# A minibinder for an Aeromonas nucleoside-diphosphate sugar epimerase/dehydratase

Target sequence, possibly one domain of the Aeromonas nucleoside-diphosphate sugar epimerase/dehydratase: MTHYNLFESAPCCIHLFSFLEFLREQKKIDFMPHSRLDTKGLGRKMLIFGAGEAGKKVHDILKNKYIIMAFVDNDATKHDDILNGLPIISPRTIANIDFDVIYIASQYRKEIYCQLIDDIGIEPKKLIF

Starting binder sequence: MNQKEMLTEQLRRDGHSEEETRYIMDNLRPVMEMHMANMAASGGLSDEIARSMSAEFEEVLSQ

Every structure and binding outcome described here is a computational prediction, not a measurement.

## Contacts along the helices and loops

Step 1 introduces His35Asn + Ala40Met, and the predicted grip on the target loosens sharply. In the parent, the best design so far, both positions lie in helix 2. His35 hydrogen-bonds to target Ser18 and packs against target Phe19 and Phe22, while Ala40 rests on target Lys57. The variant has no reliable bound pose. Asparagine may cover the aromatic rings poorly, or methionine may be too long for its site. The starting design remains the parent.

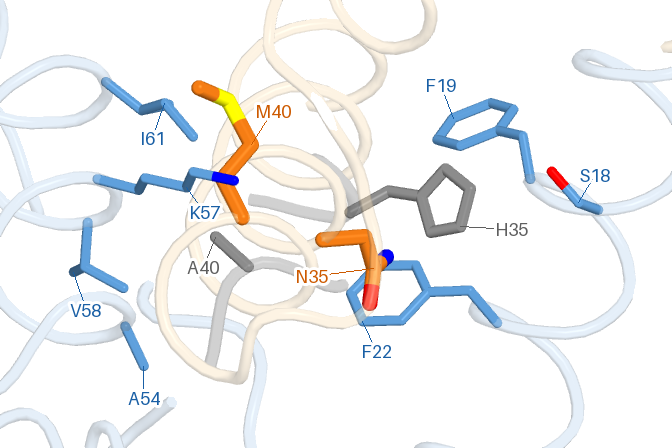
His35Asn + Ala40Met overlaid on the parent's pose near target Ser18, Phe19, Phe22 and Lys57, with old side chains gray, new ones orange and target residues blue. In every panel, a dashed line is a polar contact in that particular model; the description keeps to bonds found in a majority of the models.

In step 2, according to the prediction, Leu11Asp + Tyr23Gln binds far worse than the parent. Leu11 in helix 1 lies against target Leu20, whereas Tyr23 in helix 2 only grazes target Thr39. The variant cannot be placed with confidence. Putting a carboxylate against a leucine is a plausible cause, though the paired change leaves this unproven. Both are discarded.

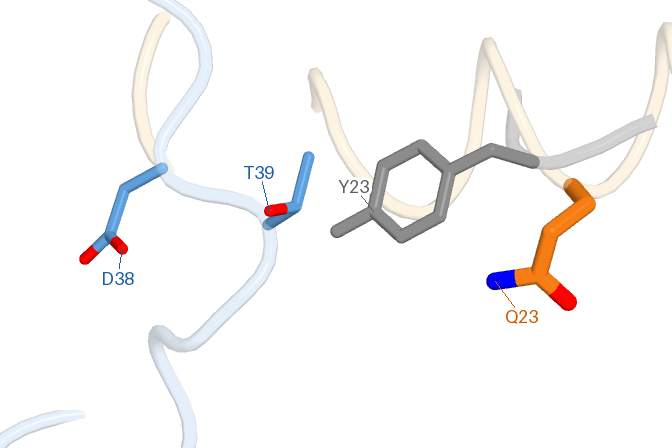
Tyr23Gln overlaid on the parent's pose beside target Asp38 and Thr39.

Step 3 evaluates Gly15Glu + Ala37Leu, and the result is a looser predicted binder. Position 15, in the first loop, brushes target Lys27 before and after. In helix 2, Leu37 keeps alanine's contacts with target Leu62 and Tyr103 and adds target Ile61, but binder Ala40 loses target Lys57. The leucine may push the helix outward, or the loop may need glycine's flexibility. The parent stands.

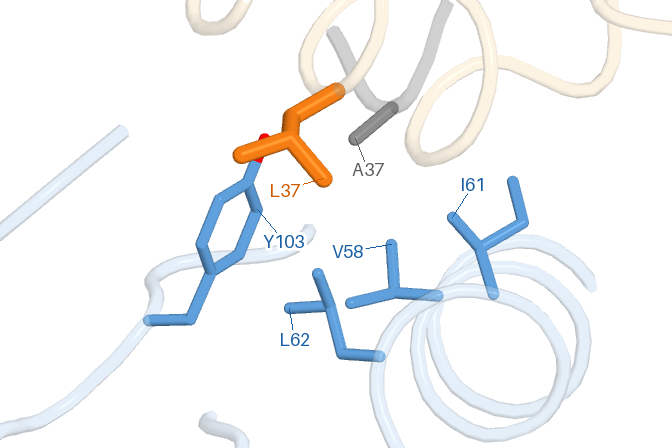
Ala37Leu among target Val58, Ile61, Leu62 and Tyr103.

With Arg13Ser + Glu56Leu in step 4, the modelled grip weakens greatly. Arg13 in helix 1 packs against target Leu6. Glu56 in helix 3 hydrogen-bonds to the backbone of target Ile14, His15 and Leu16, at the start of a helix, where free amide groups welcome a carboxylate. A leucine side chain cannot accept those bonds, which may explain why no dependable pose emerges, although the shortened residue 13 could contribute. Neither change is kept.

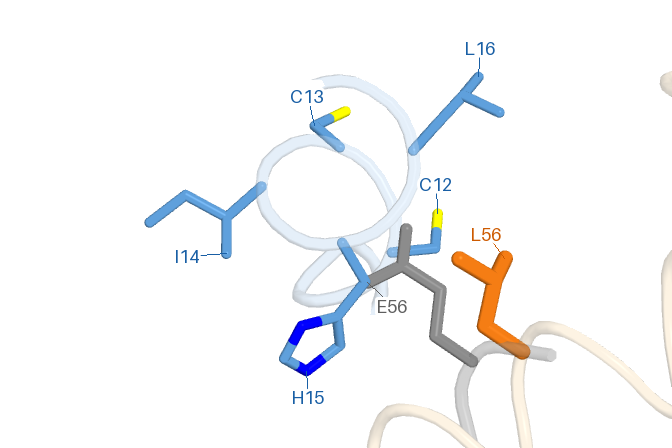
Glu56Leu beside target residues Cys12 to Leu16.

Step 5, Leu11Tyr + Met53Gln, is predicted to bind much worse than the parent. The changes affect Leu11 on target Leu20 and helix 3's Met53 on target His15, and the variant's placement is uncertain. Tyrosine may be too bulky for the first site, and glutamine is a more polar partner for the second. The pair is dropped.

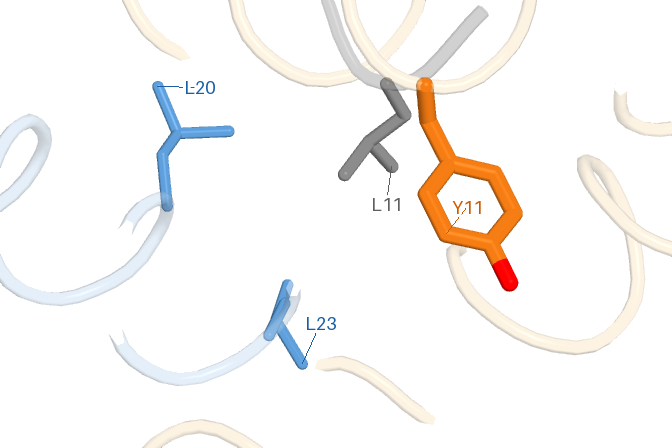
Leu11Tyr overlaid on the parent's pose near target Leu20 and Leu23.

Step 6 tests Leu45Ile + Ser46Asn, which gives a weaker binder in the model. In the second loop, the backbone of Leu45 hydrogen-bonds to target Lys57, which Ser46 touches only lightly. Isoleucine branches close to the backbone and could reshape the loop, but without a trustworthy pose this is conjecture. The parent is retained.

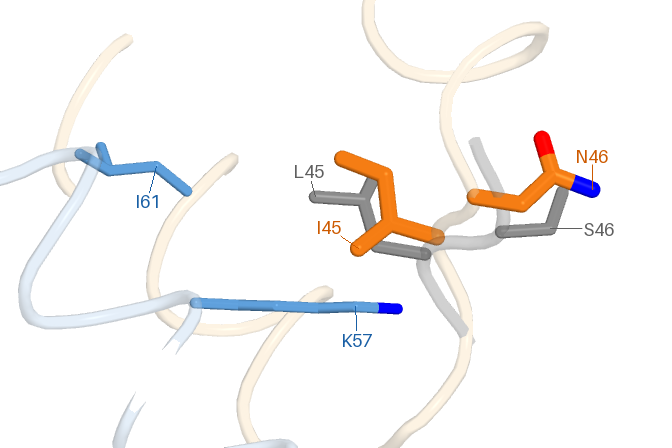
Leu45Ile + Ser46Asn near target Lys57 and Ile61.

Step 7 brings Leu7Lys + His16Tyr, and the computed grip slackens severely. Leu7 in helix 1 sits against target Phe7 and Leu20, and His16 in the first loop against target Leu23. No convincing pose is found for the variant. A lysine charge probably suits the oily patch poorly, while the tyrosine's share cannot be separated. Both changes are set aside.

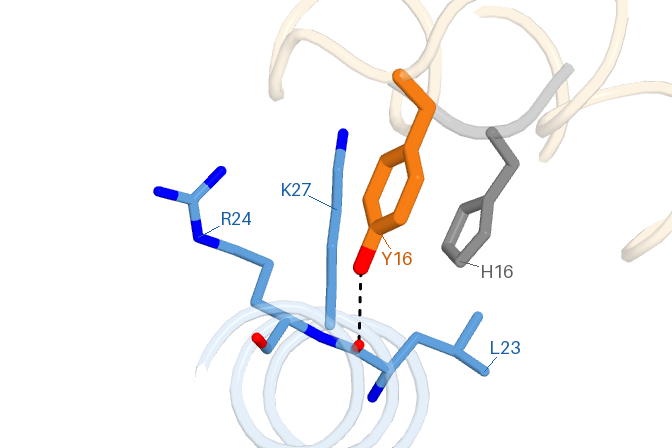
His16Tyr beside target Leu23, Arg24 and Lys27.

In step 8, the prediction has Leu28Gln binding far worse than the parent. Leu28 joins its helix 2 neighbors Val31 and Met32 around target Phe19. This single change is enough to leave the bound pose unresolved, suggesting that a polar amide is a poor fit in the hydrophobic cluster. Leucine stays.

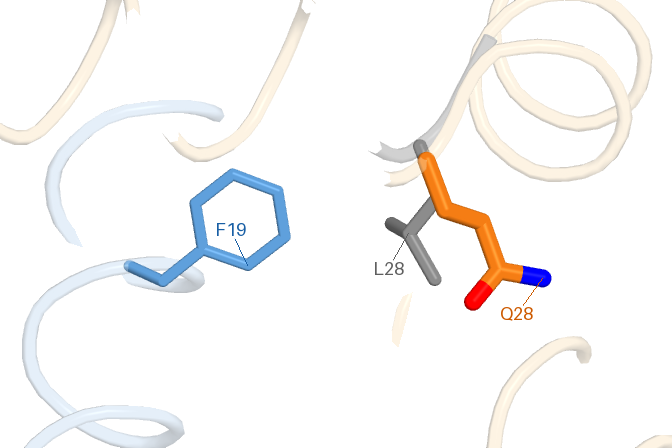
Leu28Gln overlaid on the parent's pose at target Phe19.

## Helix 2 and the adjoining loop

Step 9 evaluates Pro30Asp and yields a tighter predicted binder. Pro30 has no consistent contact with the target, but Asp30 packs against target Thr39 and Lys65 and forms a salt bridge with the lysine. The new charge pair is a likely source of the gain. Removing proline also restores a backbone amide hydrogen, which may steady helix 2. This variant becomes the parent.

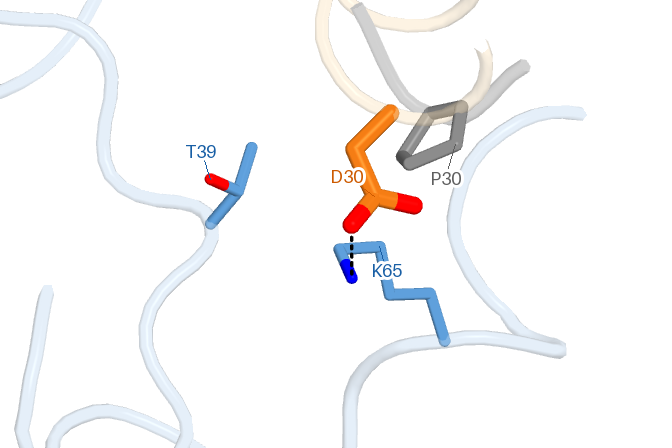
Pro30Asp with target Thr39 and Lys65.

Step 10 makes Ala37Leu alone, and the predicted grip loosens. Leucine again extends alanine's contacts with target Leu62 and Tyr103, now reaching target Val58 and Ile61. Elsewhere, binder Glu20 gains target Met32 and binder Met34 gains target Phe22. However, Met34 and the backbone of binder Asn38 both lose target Tyr103, and binder Asp30 no longer packs on target Lys65. The larger residue appears to win local contacts by unsettling the helix around it. Alanine is retained.

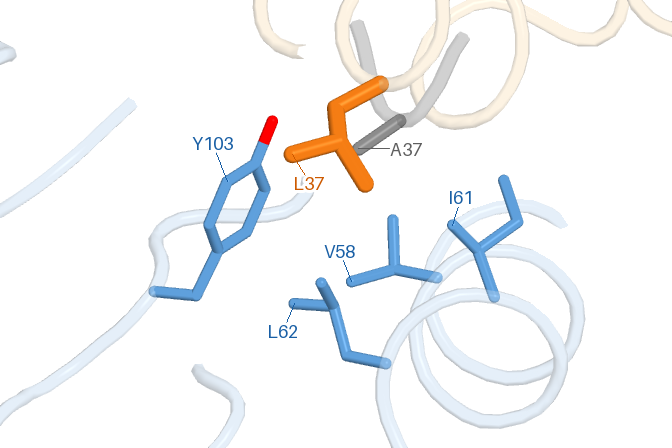
Ala37Leu within the site formed by target Val58, Ile61, Leu62 and Tyr103.

For step 11, Ala40Gln, the model indicates much worse binding than for the parent. Alanine's methyl group fits against target Lys57, and with glutamine there is no credible pose. Taken with the methionine in step 1, this suggests that the position has little room for a long side chain, whether polar or not. The change is rejected.

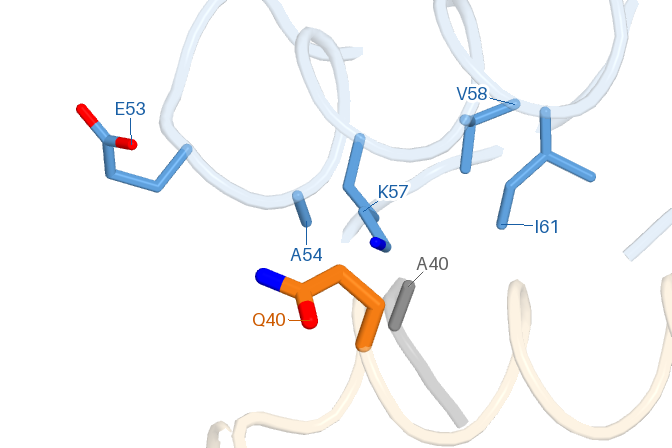
Ala40Gln near target Ala54, Lys57, Val58 and Ile61.

Step 12 examines His16Phe + Asn38His, and the result is a stronger binder by prediction. In the first loop, Phe16 keeps histidine's contacts with target Leu23 and Lys27 and adds target Arg24 and Phe31. Its nonpolar ring suits a leucine and the carbon-rich stems of basic side chains. In helix 2, His38 behaves much like asparagine, packing on target Phe22 and hydrogen-bonding with target Tyr103 and Arg109. Binder Ser52 also gains packing on target His15. The broader contact at position 16 is an appealing explanation, but the two changes are not separated, and both enter the new parent.

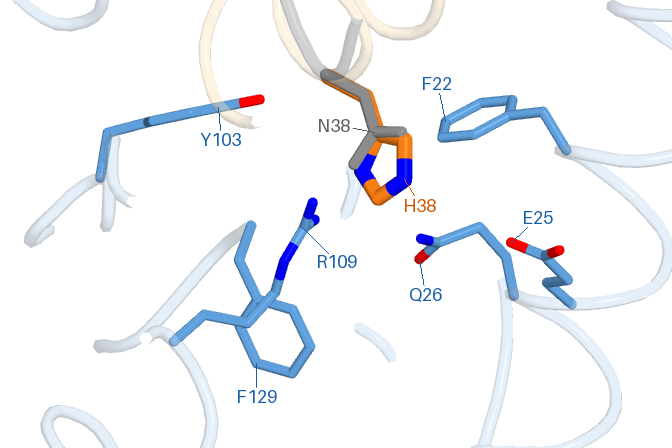
Asn38His among target Phe22, Gln26, Tyr103 and Arg109.

With Tyr23Ile + Ala41Val in step 13, the modelled grip tightens. Tyr23 only skims target Leu37 and Thr39, whereas Ile23 packs against target Leu37 and Asp38. At the far end of helix 2, Val41 keeps alanine's contact with target Ala105 and adds target Ser106 and Arg109. Both compact, branched side chains seem to fill available space, and either could account for the gain. Both are carried forward.

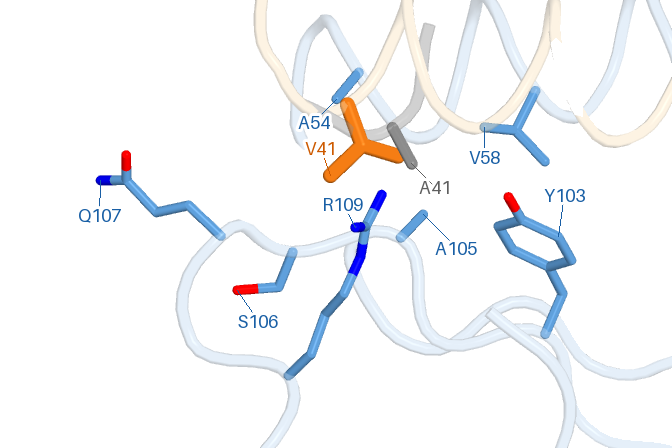
Ala41Val beside target Ala105, Ser106 and Arg109.

## Contacts across the binding face

In step 14, Leu28Phe + Glu56Tyr is predicted to bind far worse than the parent. Phe28 still packs on target Phe19. Tyr56 lies against target Cys12, His15 and Leu16, but glutamate's hydrogen bonds to the target backbone are gone. Other contacts shift too: binder Ile24 gains target Phe19, for example, while binder Met6 loses target Phe7 and binder Phe57 loses target His15. As in step 4, the missing carboxylate is a likely cause, though crowding by Phe28 cannot be excluded. The parent is unchanged.

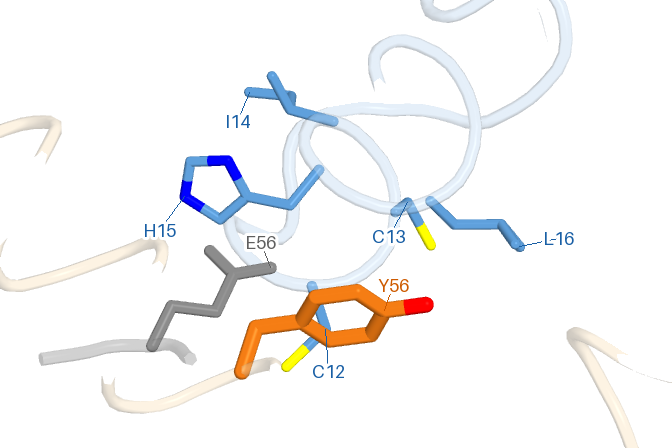
Glu56Tyr next to target Cys12, Cys13, His15 and Leu16.

Step 15 assesses Phe16Tyr + Leu45Arg, which makes a much looser predicted binder. Tyr16 hydrogen-bonds to the backbone of target Leu23 and Arg24 and reaches target His34, but gives up packing on Arg24. Arg45 makes no lasting target contact, so the loop's backbone bond to target Lys57 disappears, perhaps through repulsion between the positive charges. The new hydrogen bonds evidently do not offset the pair's costs, and neither change is adopted.

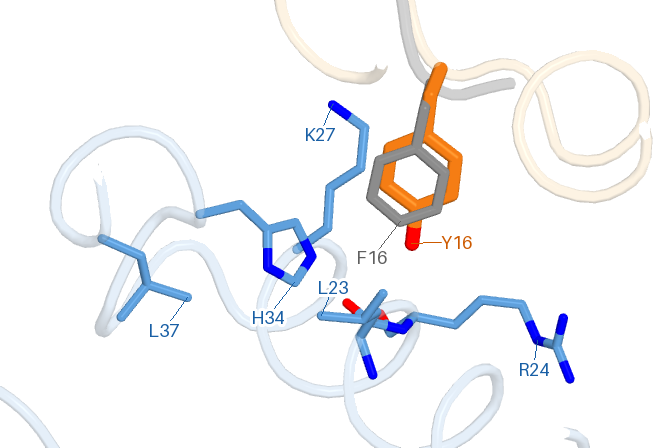
Phe16Tyr with target Leu23, Arg24, Lys27 and His34.

Step 16 introduces Phe16Asp + Met53His, and the computed grip weakens. Asp16 trades the ring's packing on target Leu23, Arg24 and Lys27 for a salt bridge to Lys27, while binder Glu20 loses its own bridge to that lysine. One charge pair thus replaces another at the cost of nonpolar contact, which probably explains the decline. His53 keeps the packing on target His15 and adds a backbone hydrogen bond to it. The pair is discarded.

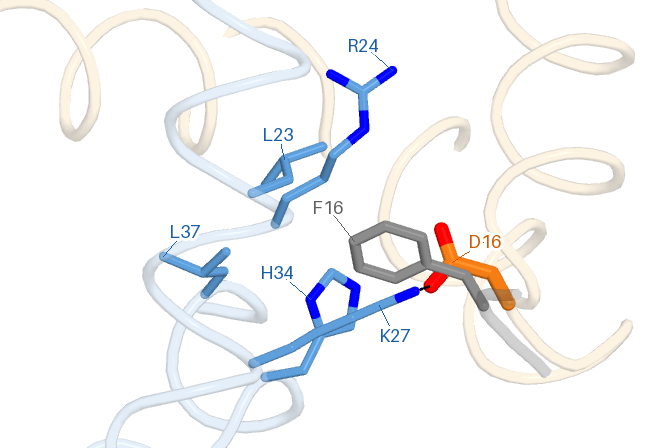
Phe16Asp near target Leu23, Arg24 and Lys27.

In step 17, according to the prediction, Met34Val binds far worse than the parent. Met34 extends from helix 2 to target Leu62, Tyr66, Tyr103 and Ile128. Valine makes only glancing contact with target Phe22, Leu37, Tyr103 and Phe129, and binder Ile23 loses target Asp38. Both side chains are hydrophobic, so the loss most likely reflects methionine's reach and flexibility. Methionine stays.

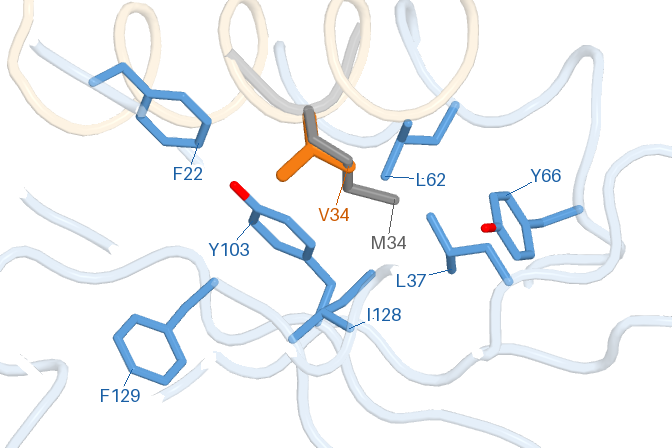
Met34Val among target Leu62, Tyr66, Tyr103 and Ile128.

Step 18 evaluates Glu33Ile + His38Asn, and the variant is predicted to bind about as tightly as the parent. Position 33 in helix 2 makes only marginal contact with target Ile61 and Leu62 either way. Asn38 preserves packing on target Phe22 and hydrogen bonds with target Tyr103 and Arg109, though the backbone bond to Arg109 is lost. Unless the changes cancel, both positions tolerate these swaps, which would point to Phe16 as the main contributor in step 12. The parent is kept.

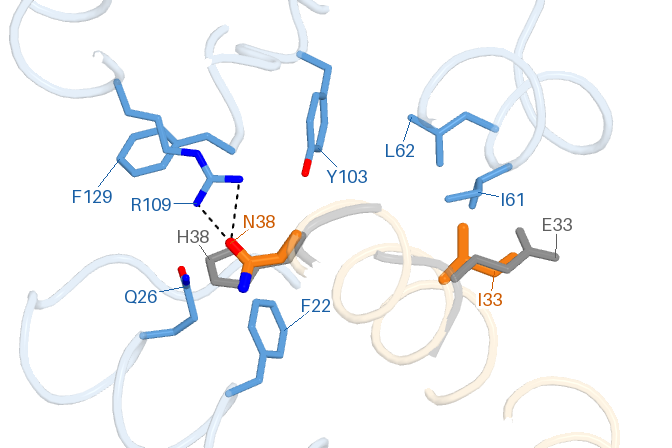
Glu33Ile + His38Asn near target Phe22, Ile61, Leu62, Tyr103 and Arg109.

## The interface as a whole

The best design comes from step 13 and carries His16Phe + Tyr23Ile + Pro30Asp + Asn38His + Ala41Val. Its interface is modelled with confidence, and it is predicted to bind far better than the starting design.

Final binder sequence: MNQKEMLTEQLRRDGFSEEETRIIMDNLRDVMEMHMAHMAVSGGLSDEIARSMSAEFEEVLSQ

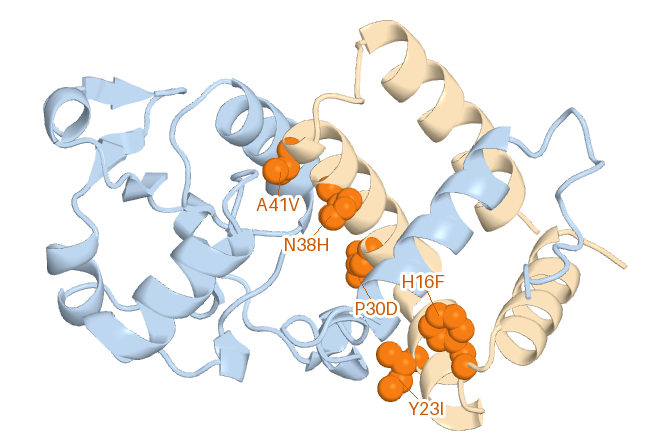
The final complex, with the target pale blue, the binder pale orange and side chains that differ from the start shown as orange spheres.

The predictions favor hydrophobic cover for target Phe7, Phe19 and Leu20, supplied by binder Leu7, Leu11 and Leu28 and their neighbors. They also favor the long, flexible Met34 reaching toward target Tyr103, and the small Ala37 and Ala40 where helix 2 runs close to target Val58 and Lys57. Single changes support the preferences at 28, 34, 37 and 40. With evidence only from paired changes, the models prefer a nonpolar ring at binder position 16 against target Leu23, Arg24 and Lys27, and compact branched residues at 23 and 41.

Among polar contacts, the clearest predicted gain is binder Asp30 facing target Lys65. Paired changes also argue for keeping binder Glu56 against the backbone of target His15 and Leu16, binder His35 at target Ser18, and the backbone bond from binder Leu45 to target Lys57. Binder position 38 appears to accept histidine or asparagine.

The predictions disfavor charged or strongly polar groups in the hydrophobic patch, extra bulk at binder positions 37 and 40, a short side chain at 34, and new contacts that displace established ones.